# Side-chain choices in a minibinder against an actinomycete helix-turn-helix protein

The starting design is a 74-residue minibinder with two helices joined by a loop. It lies against a mostly helical surface of its target, a helix-turn-helix domain-containing protein from Actinomycetes (the sequence here may be just one domain).

Target: MTMTPATLTIDPEDVRASARDASARPAWLEKVAEYVQRAASEGETVTLTAKQRMLTPEQVAALTGVSRSTISRKIKAGEIHAVKVGNRNRIPFDEYMRWWDQAMGDVVELVRDDLREDLFGTR

Starting design: NEFLRKIAALHSQMNAEIAQIRRQAKVLKDKQIHEAETGAADKPFSREAFINFVADQIQDTMYKYQGLILEALQ

This is the structural model for those sequences.
Amino acid sequence: MTMTPATLTIDPEDVRASARDASARPAWLEKVAEYVQRAASEGETVTLTAKQRMLTPEQVAALTGVSRSTISRKIKAGEIHAVKVGNRNRIPFDEYMRWWDQAMGDVVELVRDDLREDLFGTR
Amino acid sequence: NEFLRKIAALHSQMNAEIAQIRRQAKVLKDKQIHEAETGAADKPFSREAFINFVADQIQDTMYKYQGLILEALQ
Repeated sequence: MTMTPATLTIDPEDVRASARDASARPAWLEKVAEYVQRAASEGETVTLTAKQRMLTPEQVAALTGVSRSTISRKIKAGEIHAVKVGNRNRIPFDEYMRWWDQAMGDVVELVRDDLREDLFGTR
Repeated sequence: NEFLRKIAALHSQMNAEIAQIRRQAKVLKDKQIHEAETGAADKPFSREAFINFVADQIQDTMYKYQGLILEALQ
């Protein structure tokens, strides 16, 4: 019938939205309480860990408009810090934001090269 | 994931705005070149100045959406 979920996920947007509604008992808080109460009734310990949002190189490429192979090269060069999960790179969202902000000049230069070809041709 | 979908939607909007900037740039390029060739413009047409003008608009758009993404984190 009803199964206790293996994990409980609370998105930051839900927490922010509930605070704006001035609700005394936001729905996300009730979910946490129910999860903890159920775990305790079964003799389980609950550990709360905030999880960083992670992006794949493919997702960073899509978000920035830069090729996936370029993202991979920048990871290998140490310009984008990534965590290995098995054989795959995962990029913390905060690292993507840091890189995007610091590398904006390089990205704009890539855009200039593309515009030059699109508007005037390179040959 | 709701957060990643929101970020993807912002990226899609950014790309649409950049695509519009590029489309408008092609039209404006032809107009400014024509005005320079017919003597209607006070200055000769400069490719690099025009590219920088368009790139600045694209850069401004990228910064706008970076700000929106940061706001979505808060």

All structures and changes in binding described here are computed predictions, and none has been checked by experiment.

The binder's second helix follows a largely hydrophobic strip of the target that runs from Phe93 through Trp100, Met104 and Leu115 to Phe120. The first helix begins near target Ala62 and Leu63 and reaches target Leu119 and Phe120 as it approaches the loop. Along the edges, the binder forms salt bridges with target Arg112, Asp114, Arg116 and Asp118.

Each variant is built on the current lead, meaning the best design so far, and is compared with it.

## The hydrophobic strip

The I51D/M62W variant is predicted to bind more weakly than the starting design. In the start, binder Ile51 rests against target Arg112, Arg116 and Phe120, while binder Met62, further along the second helix, lies on target Met104 and Val107. The variant cannot be placed reliably on the target, so its contacts are unknown.

An aspartate near two arginines may look attractive, but the isoleucine probably uses their aliphatic stems and the phenylalanine ring as a greasy surface, which a short carboxylate would cover poorly. Tryptophan may also be too bulky for the methionine's place. Either mutation, or both, could be responsible.

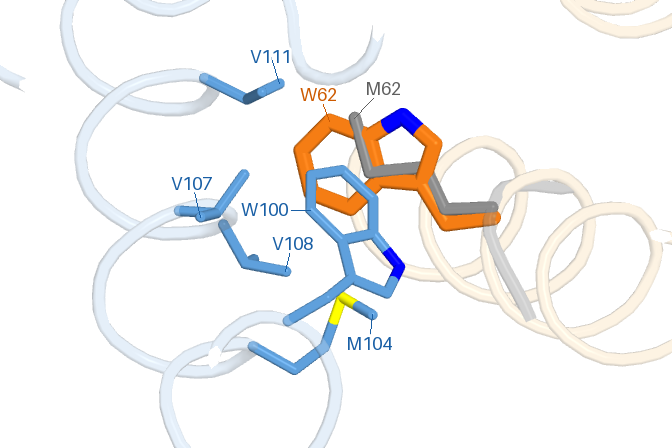
M62W, with the variant overlaid on the earlier pose, showing the old side chain in gray, the new one in orange, and target Trp100, Met104, Val107, Val108 and Val111 in blue. Here and below, any dashes link polar atoms that lie close in one sampled model; the text follows the consensus of the predictions, so the two can differ.

K29L/I51S is predicted to impair binding. Binder Lys29, late in the first helix, normally leans on target Leu119 and Phe120 and hydrogen-bonds to the Leu119 backbone. A leucine side chain cannot make that bond, and serine at binder position 51 offers much less nonpolar surface than isoleucine. Again, the modelling gives no trustworthy arrangement of the complex. Both variants so far make position 51 polar, which casts suspicion on that change, although neither isolates it.

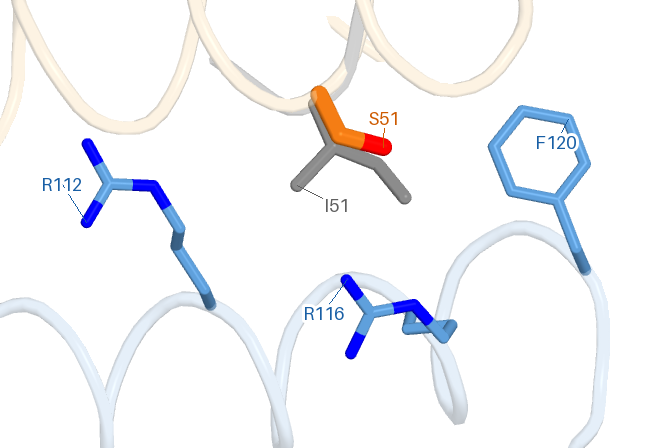
I51S beside target Arg112, Arg116 and Phe120, with the variant overlaid on the earlier pose.

V54L leaves predicted binding about the same. Binder Val54, in the second helix, sits against target Leu115, whereas leucine only grazes target Leu115 and Leu119. Binder Arg47 also ends up near the like-charged target Arg123. The larger side chain apparently buys no better fit, and the starting design remains the current lead.

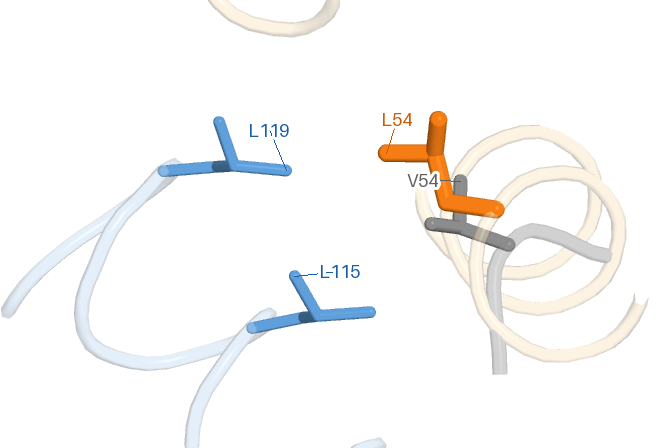
V54L with target Leu115 and Leu119.

With Q66H, predicted binding is much stronger. Binder Gln66, late in the second helix, contacts target Trp100. Histidine keeps that contact, adds packing against target Tyr96 and Met97, and forms a hydrogen bond with Tyr96. A flat ring with polar nitrogens plausibly suits this site because it can nestle among aromatic side chains while also supplying a hydrogen-bonding partner.

The surrounding contacts shift too. Binder Leu70 takes over from binder Leu73 on target Phe93, binder Phe3 leaves target Arg53, and the backbone of binder Gln74 loses its hydrogen bond to target Arg16. Q66H is carried forward.

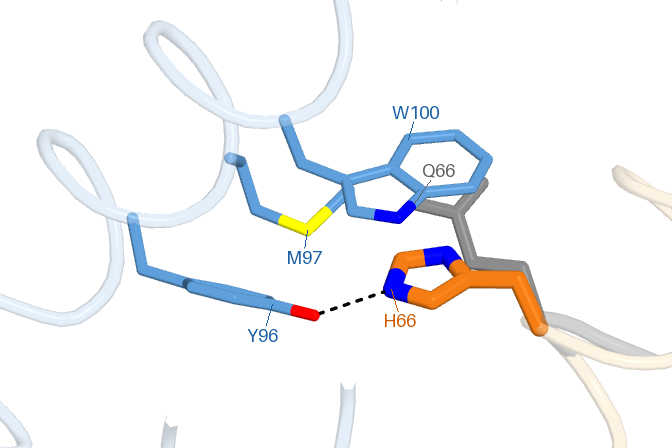
Q66H among target Tyr96, Met97 and Trp100, with the old binder overlaid on the new pose.

## Around the target's C-terminal end

L4E/K29V is predicted to improve binding. Binder Leu4, early in the first helix, only brushes target Ala62, and the glutamate replacing it has no lasting contact with the target. Binder Val29 gives up the lysine's backbone hydrogen bond but stays against target Leu119 and Phe120. Nearby, binder Ala25 now meets target Leu119, while binder Asp30 forms a salt bridge with target Arg123 and binder Ile33 rests against the same arginine.

A compact hydrophobic residue at position 29 may let this end of the helix settle more closely, though the benefit cannot be assigned to either mutation alone. Both join the current lead.

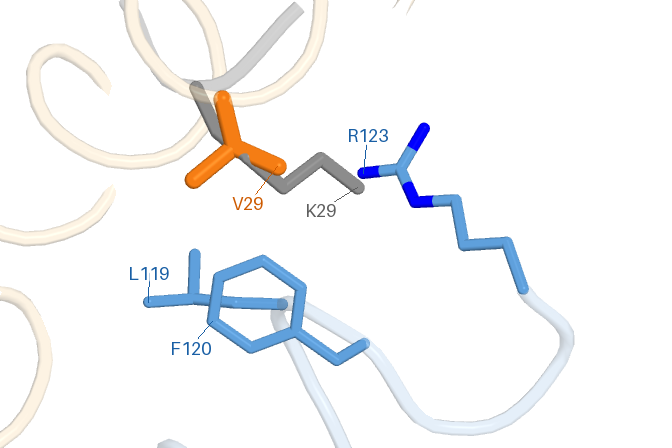
K29V with target Leu119, Phe120 and Arg123.

R47V is predicted to be harmful. In the current lead, binder Arg47, near the start of the second helix, lies against target Phe120 and hydrogen-bonds to the backbone of target Arg123. Valine retains the Phe120 contact but has no side-chain donor for the bond. Binder Phe50 gains a contact with target Phe120, while binder Tyr63 loses a hydrogen bond to target Asp101. The extra packing does not seem to repay the lost polar interactions.

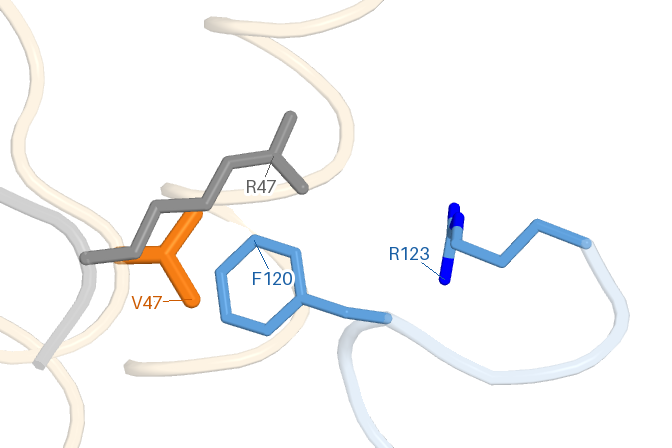
R47V next to target Phe120 and Arg123.

For A25G/R47M, predicted binding is much weaker. Binder Met47 still reaches target Phe120 but, like valine, lacks the bond to target Arg123. Binder Gly25 hardly reaches target Leu119, where the alanine methyl group rested, and binder Ile58 loses contact with target Leu115. Glycine also tends to destabilize helices, so it may compound the loss of the arginine, but the two effects cannot be separated here. The current lead keeps Ala25 and Arg47.

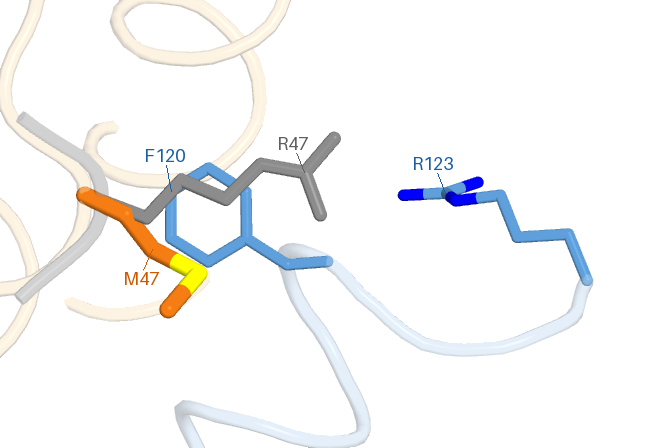
R47M next to target Phe120 and Arg123.

## The middle of the interface and its edges

M62L is predicted to be harmless, with no gain either. Binder Met62 spans target Met104 and Val107, whereas the shorter, branched leucine contacts only Met104. Binder His11 also loses its hydrogen bond to the backbone of target Leu63 and its contact with target Thr64. These losses have little apparent cost, perhaps because leucine keeps the center of the interface hydrophobic. Methionine stays.

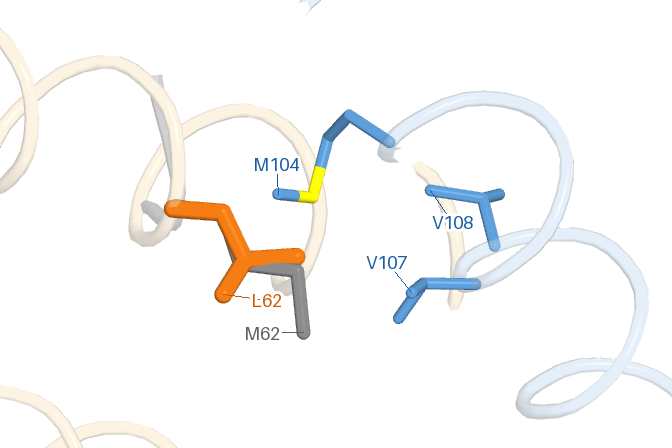
M62L with target Met104, Val107 and Val108.

S12K makes no appreciable difference to predicted binding. Neither serine nor lysine at this position in the binder's first helix holds a contact with the target, so the added charge presumably has nothing to act on. The mutation is not kept.

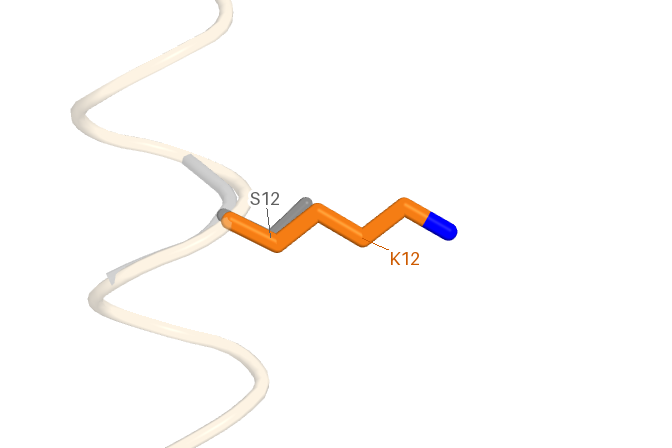
S12K, with no target residue close enough to be drawn.

R47I is predicted to weaken binding. Binder Ile47 covers target Phe120 but loses the arginine's hydrogen bond to the target Arg123 backbone. Target Arg112 also loses its packing with binder Ala55 and its salt bridge with binder Asp56, and binder His11 no longer bonds to the backbone of target Leu63.

Valine, methionine and isoleucine at position 47 all preserve the Phe120 contact, yet all occur in variants with weaker predicted binding. That suggests arginine's polar tip contributes something hydrophobic packing cannot replace, and the current lead retains it.

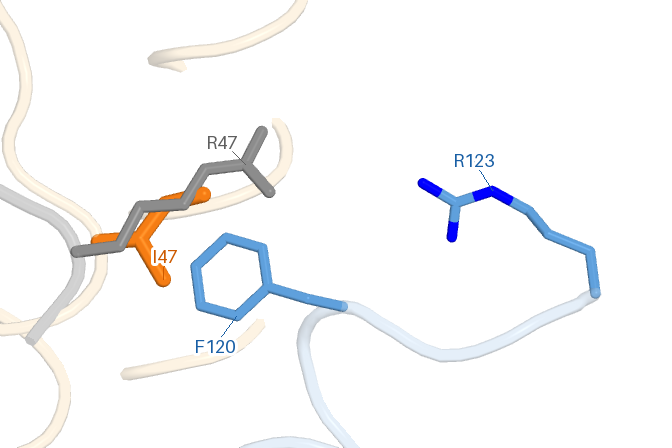
R47I next to target Phe120 and Arg123.

Predicted binding holds steady with E48D. Binder Glu48, early in the second helix, forms a salt bridge with target Arg116, and aspartate does the same. The long, flexible arginine can probably accommodate a partner that is one methylene shorter. The current lead is unchanged.

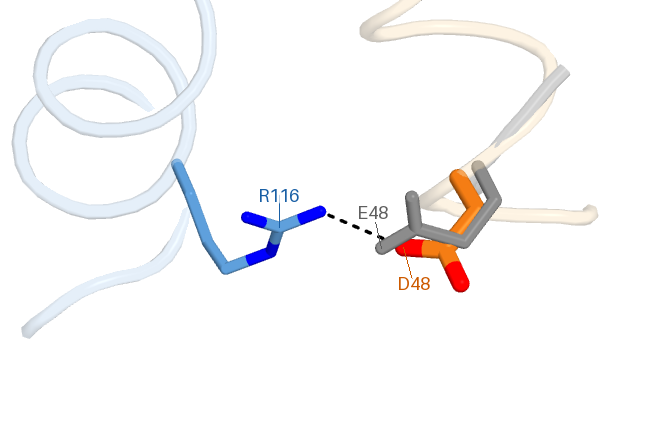
E48D with target Arg116.

## The target's Ala62 and Leu63 patch and its acidic rim

I7A is predicted to be helpful. In the current lead, binder Ile7 in the first helix contacts target Ala62, and alanine preserves that contact. The differences lie nearby: binder Phe3 gains packing against target Ala62 and Leu63, while binder Leu73 comes off target Leu63.

Trimming the branched side chain may make room for the phenylalanine ring to reach the patch, and alanine's preference for helices could help as well. I7A becomes part of the current lead.

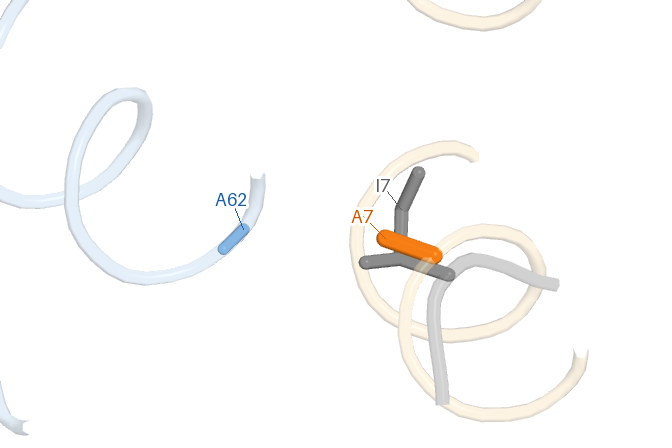
I7A with target Ala62.

I69L has essentially no effect on predicted binding. Binder Ile69, near the end of the second helix, sits on target Leu63 in the current lead, and leucine does likewise. This contact seems indifferent to where the side chain branches, and isoleucine is retained.

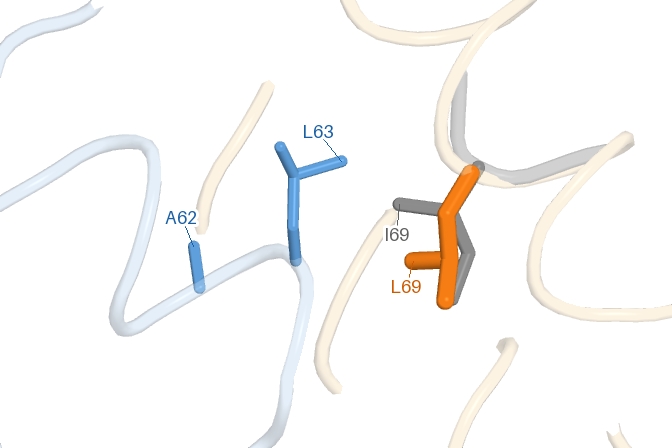
I69L beside target Ala62 and Leu63.

The R22N variant is predicted to bind about as well as the current lead. Binder Arg22, in the first helix, forms salt bridges with target Asp114 and Asp118 and lies against target Leu115. Asparagine loses the bridges and only skims Leu115, and the bridge from binder Lys26 to target Asp118 disappears too.

Binder Ile51 picks up a contact with target Leu115, which might compensate. Salt bridges at the rim of an interface are also often worth little, since water solvates the separated charges well. R22N is not carried forward.

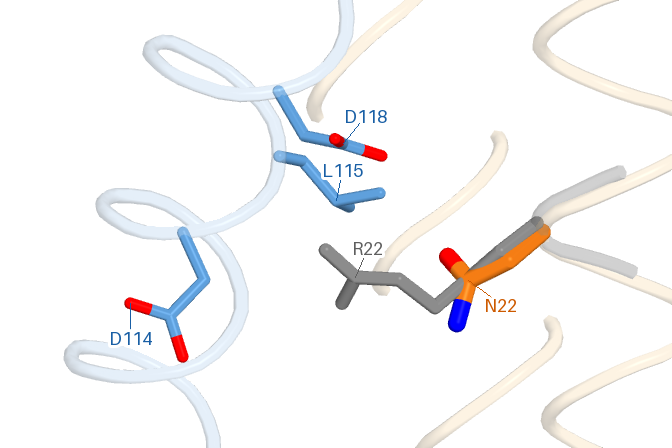
R22N with target Asp114, Leu115 and Asp118.

I69M is predicted to be neutral. Binder Met69 rests on target Leu63 just as isoleucine does, which supports the idea that several medium-sized hydrophobic side chains can serve here. The current lead stays as it is.

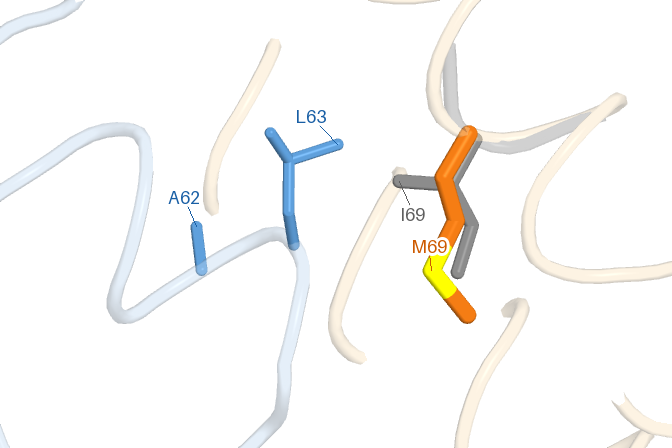
I69M beside target Ala62 and Leu63.

Combining mutations in V54W/I69M leaves predicted binding roughly where it was. Binder Met69 again keeps the contact with target Leu63. Binder Trp54, despite its size, makes only glancing contact with target Leu115, where valine was well seated. Binder Ala25 and Val29 both come away from target Leu119, and binder Tyr63 loses its hydrogen bond to target Asp101.

The contacts do not explain why these losses are tolerated. As with leucine, extra bulk at position 54 shows no benefit, and neither mutation is kept.

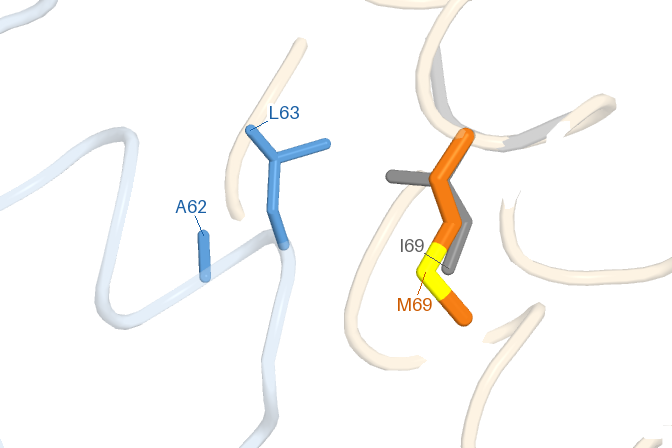
I69M in the V54W/I69M variant, beside target Ala62 and Leu63.

Y63R neither improves nor impairs predicted binding. Binder Tyr63, in the second helix, lies against target Trp100 and Met104 and hydrogen-bonds to target Asp101. Arginine gives up the ring's packing and forms a salt bridge with Asp101, while binder Gln59 gains a contact with target Met104. This looks like an even trade, and tyrosine stays.

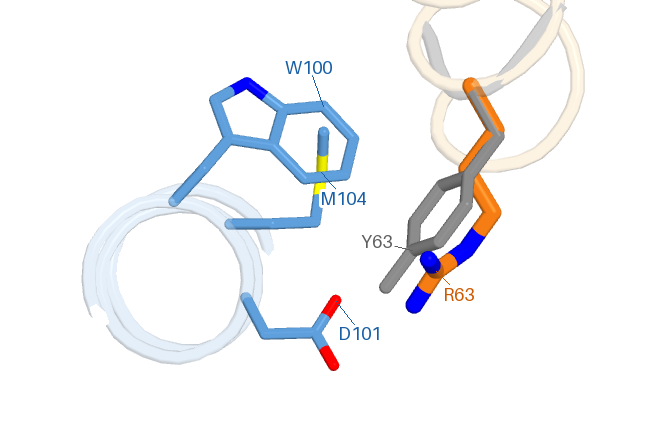
Y63R with target Trp100, Asp101 and Met104.

With R22S, predicted binding is about the same. Binder Ser22 keeps none of the arginine's contacts with target Asp114, Leu115 and Asp118, and binder Lys26 again loses its bridge to target Asp118. No new contact appears in compensation, so the simpler reading of both position 22 variants is that these salt bridges add little overall. The mutation is not adopted.

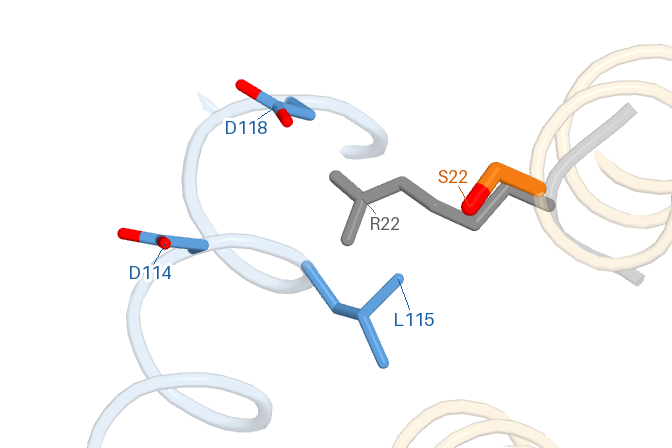
R22S with target Asp114, Leu115 and Asp118.

## The interface as a whole

The best design of the series carries L4E/I7A/K29V/Q66H. Its predicted binding is much stronger than that of the start, and its interface is modelled with confidence.

Final design: NEFERKAAALHSQMNAEIAQIRRQAKVLVDKQIHEAETGAADKPFSREAFINFVADQIQDTMYKYHGLILEALQ

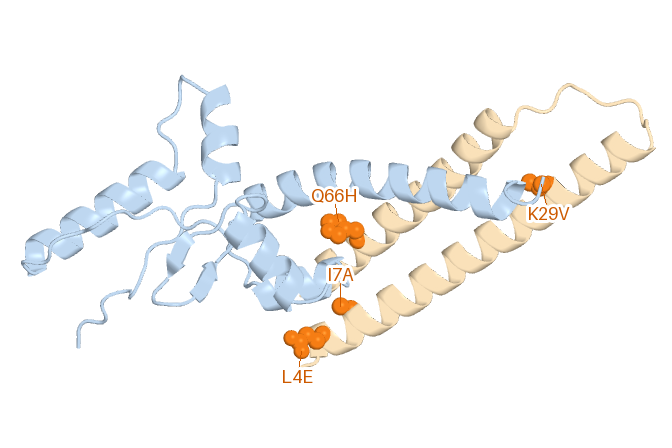
The whole final complex, with the target in pale blue, the binder in pale orange and the side chains changed by L4E/I7A/K29V/Q66H as orange spheres.

The predictions favor a binder that covers the target's hydrophobic strip with well-fitting side chains and adds polar groups at particular sites. The clearest preference is for histidine over glutamine at binder position 66, where it packs among target Tyr96, Met97 and Trp100 and hydrogen-bonds to the tyrosine. At the other end, arginine is favored at binder position 47 beside target Phe120. Its bond to target Arg123 is absent from the final model, so the reason for that preference remains uncertain.

On the first helix, compact residues are favored. Alanine at position 7 goes with binder Phe3 reaching target Ala62 and Leu63. Binder Ala25 and Val29 cover target Leu119, and binder Ile51 on the second helix lies against target Arg112, Arg116 and Phe120, though the evidence for these three comes only from paired mutations.

Other binder positions are more forgiving in the predictions. Position 62 accepts methionine or leucine, 69 takes isoleucine, leucine or methionine, 48 takes either acid, and 63 takes tyrosine or arginine. Enlarging position 54, adding charge at 12 or removing it at 22 changes little. The predictions argue against a purely hydrophobic residue at 47 and, less certainly, against a small polar residue at 51, glycine at 25 or tryptophan at 62.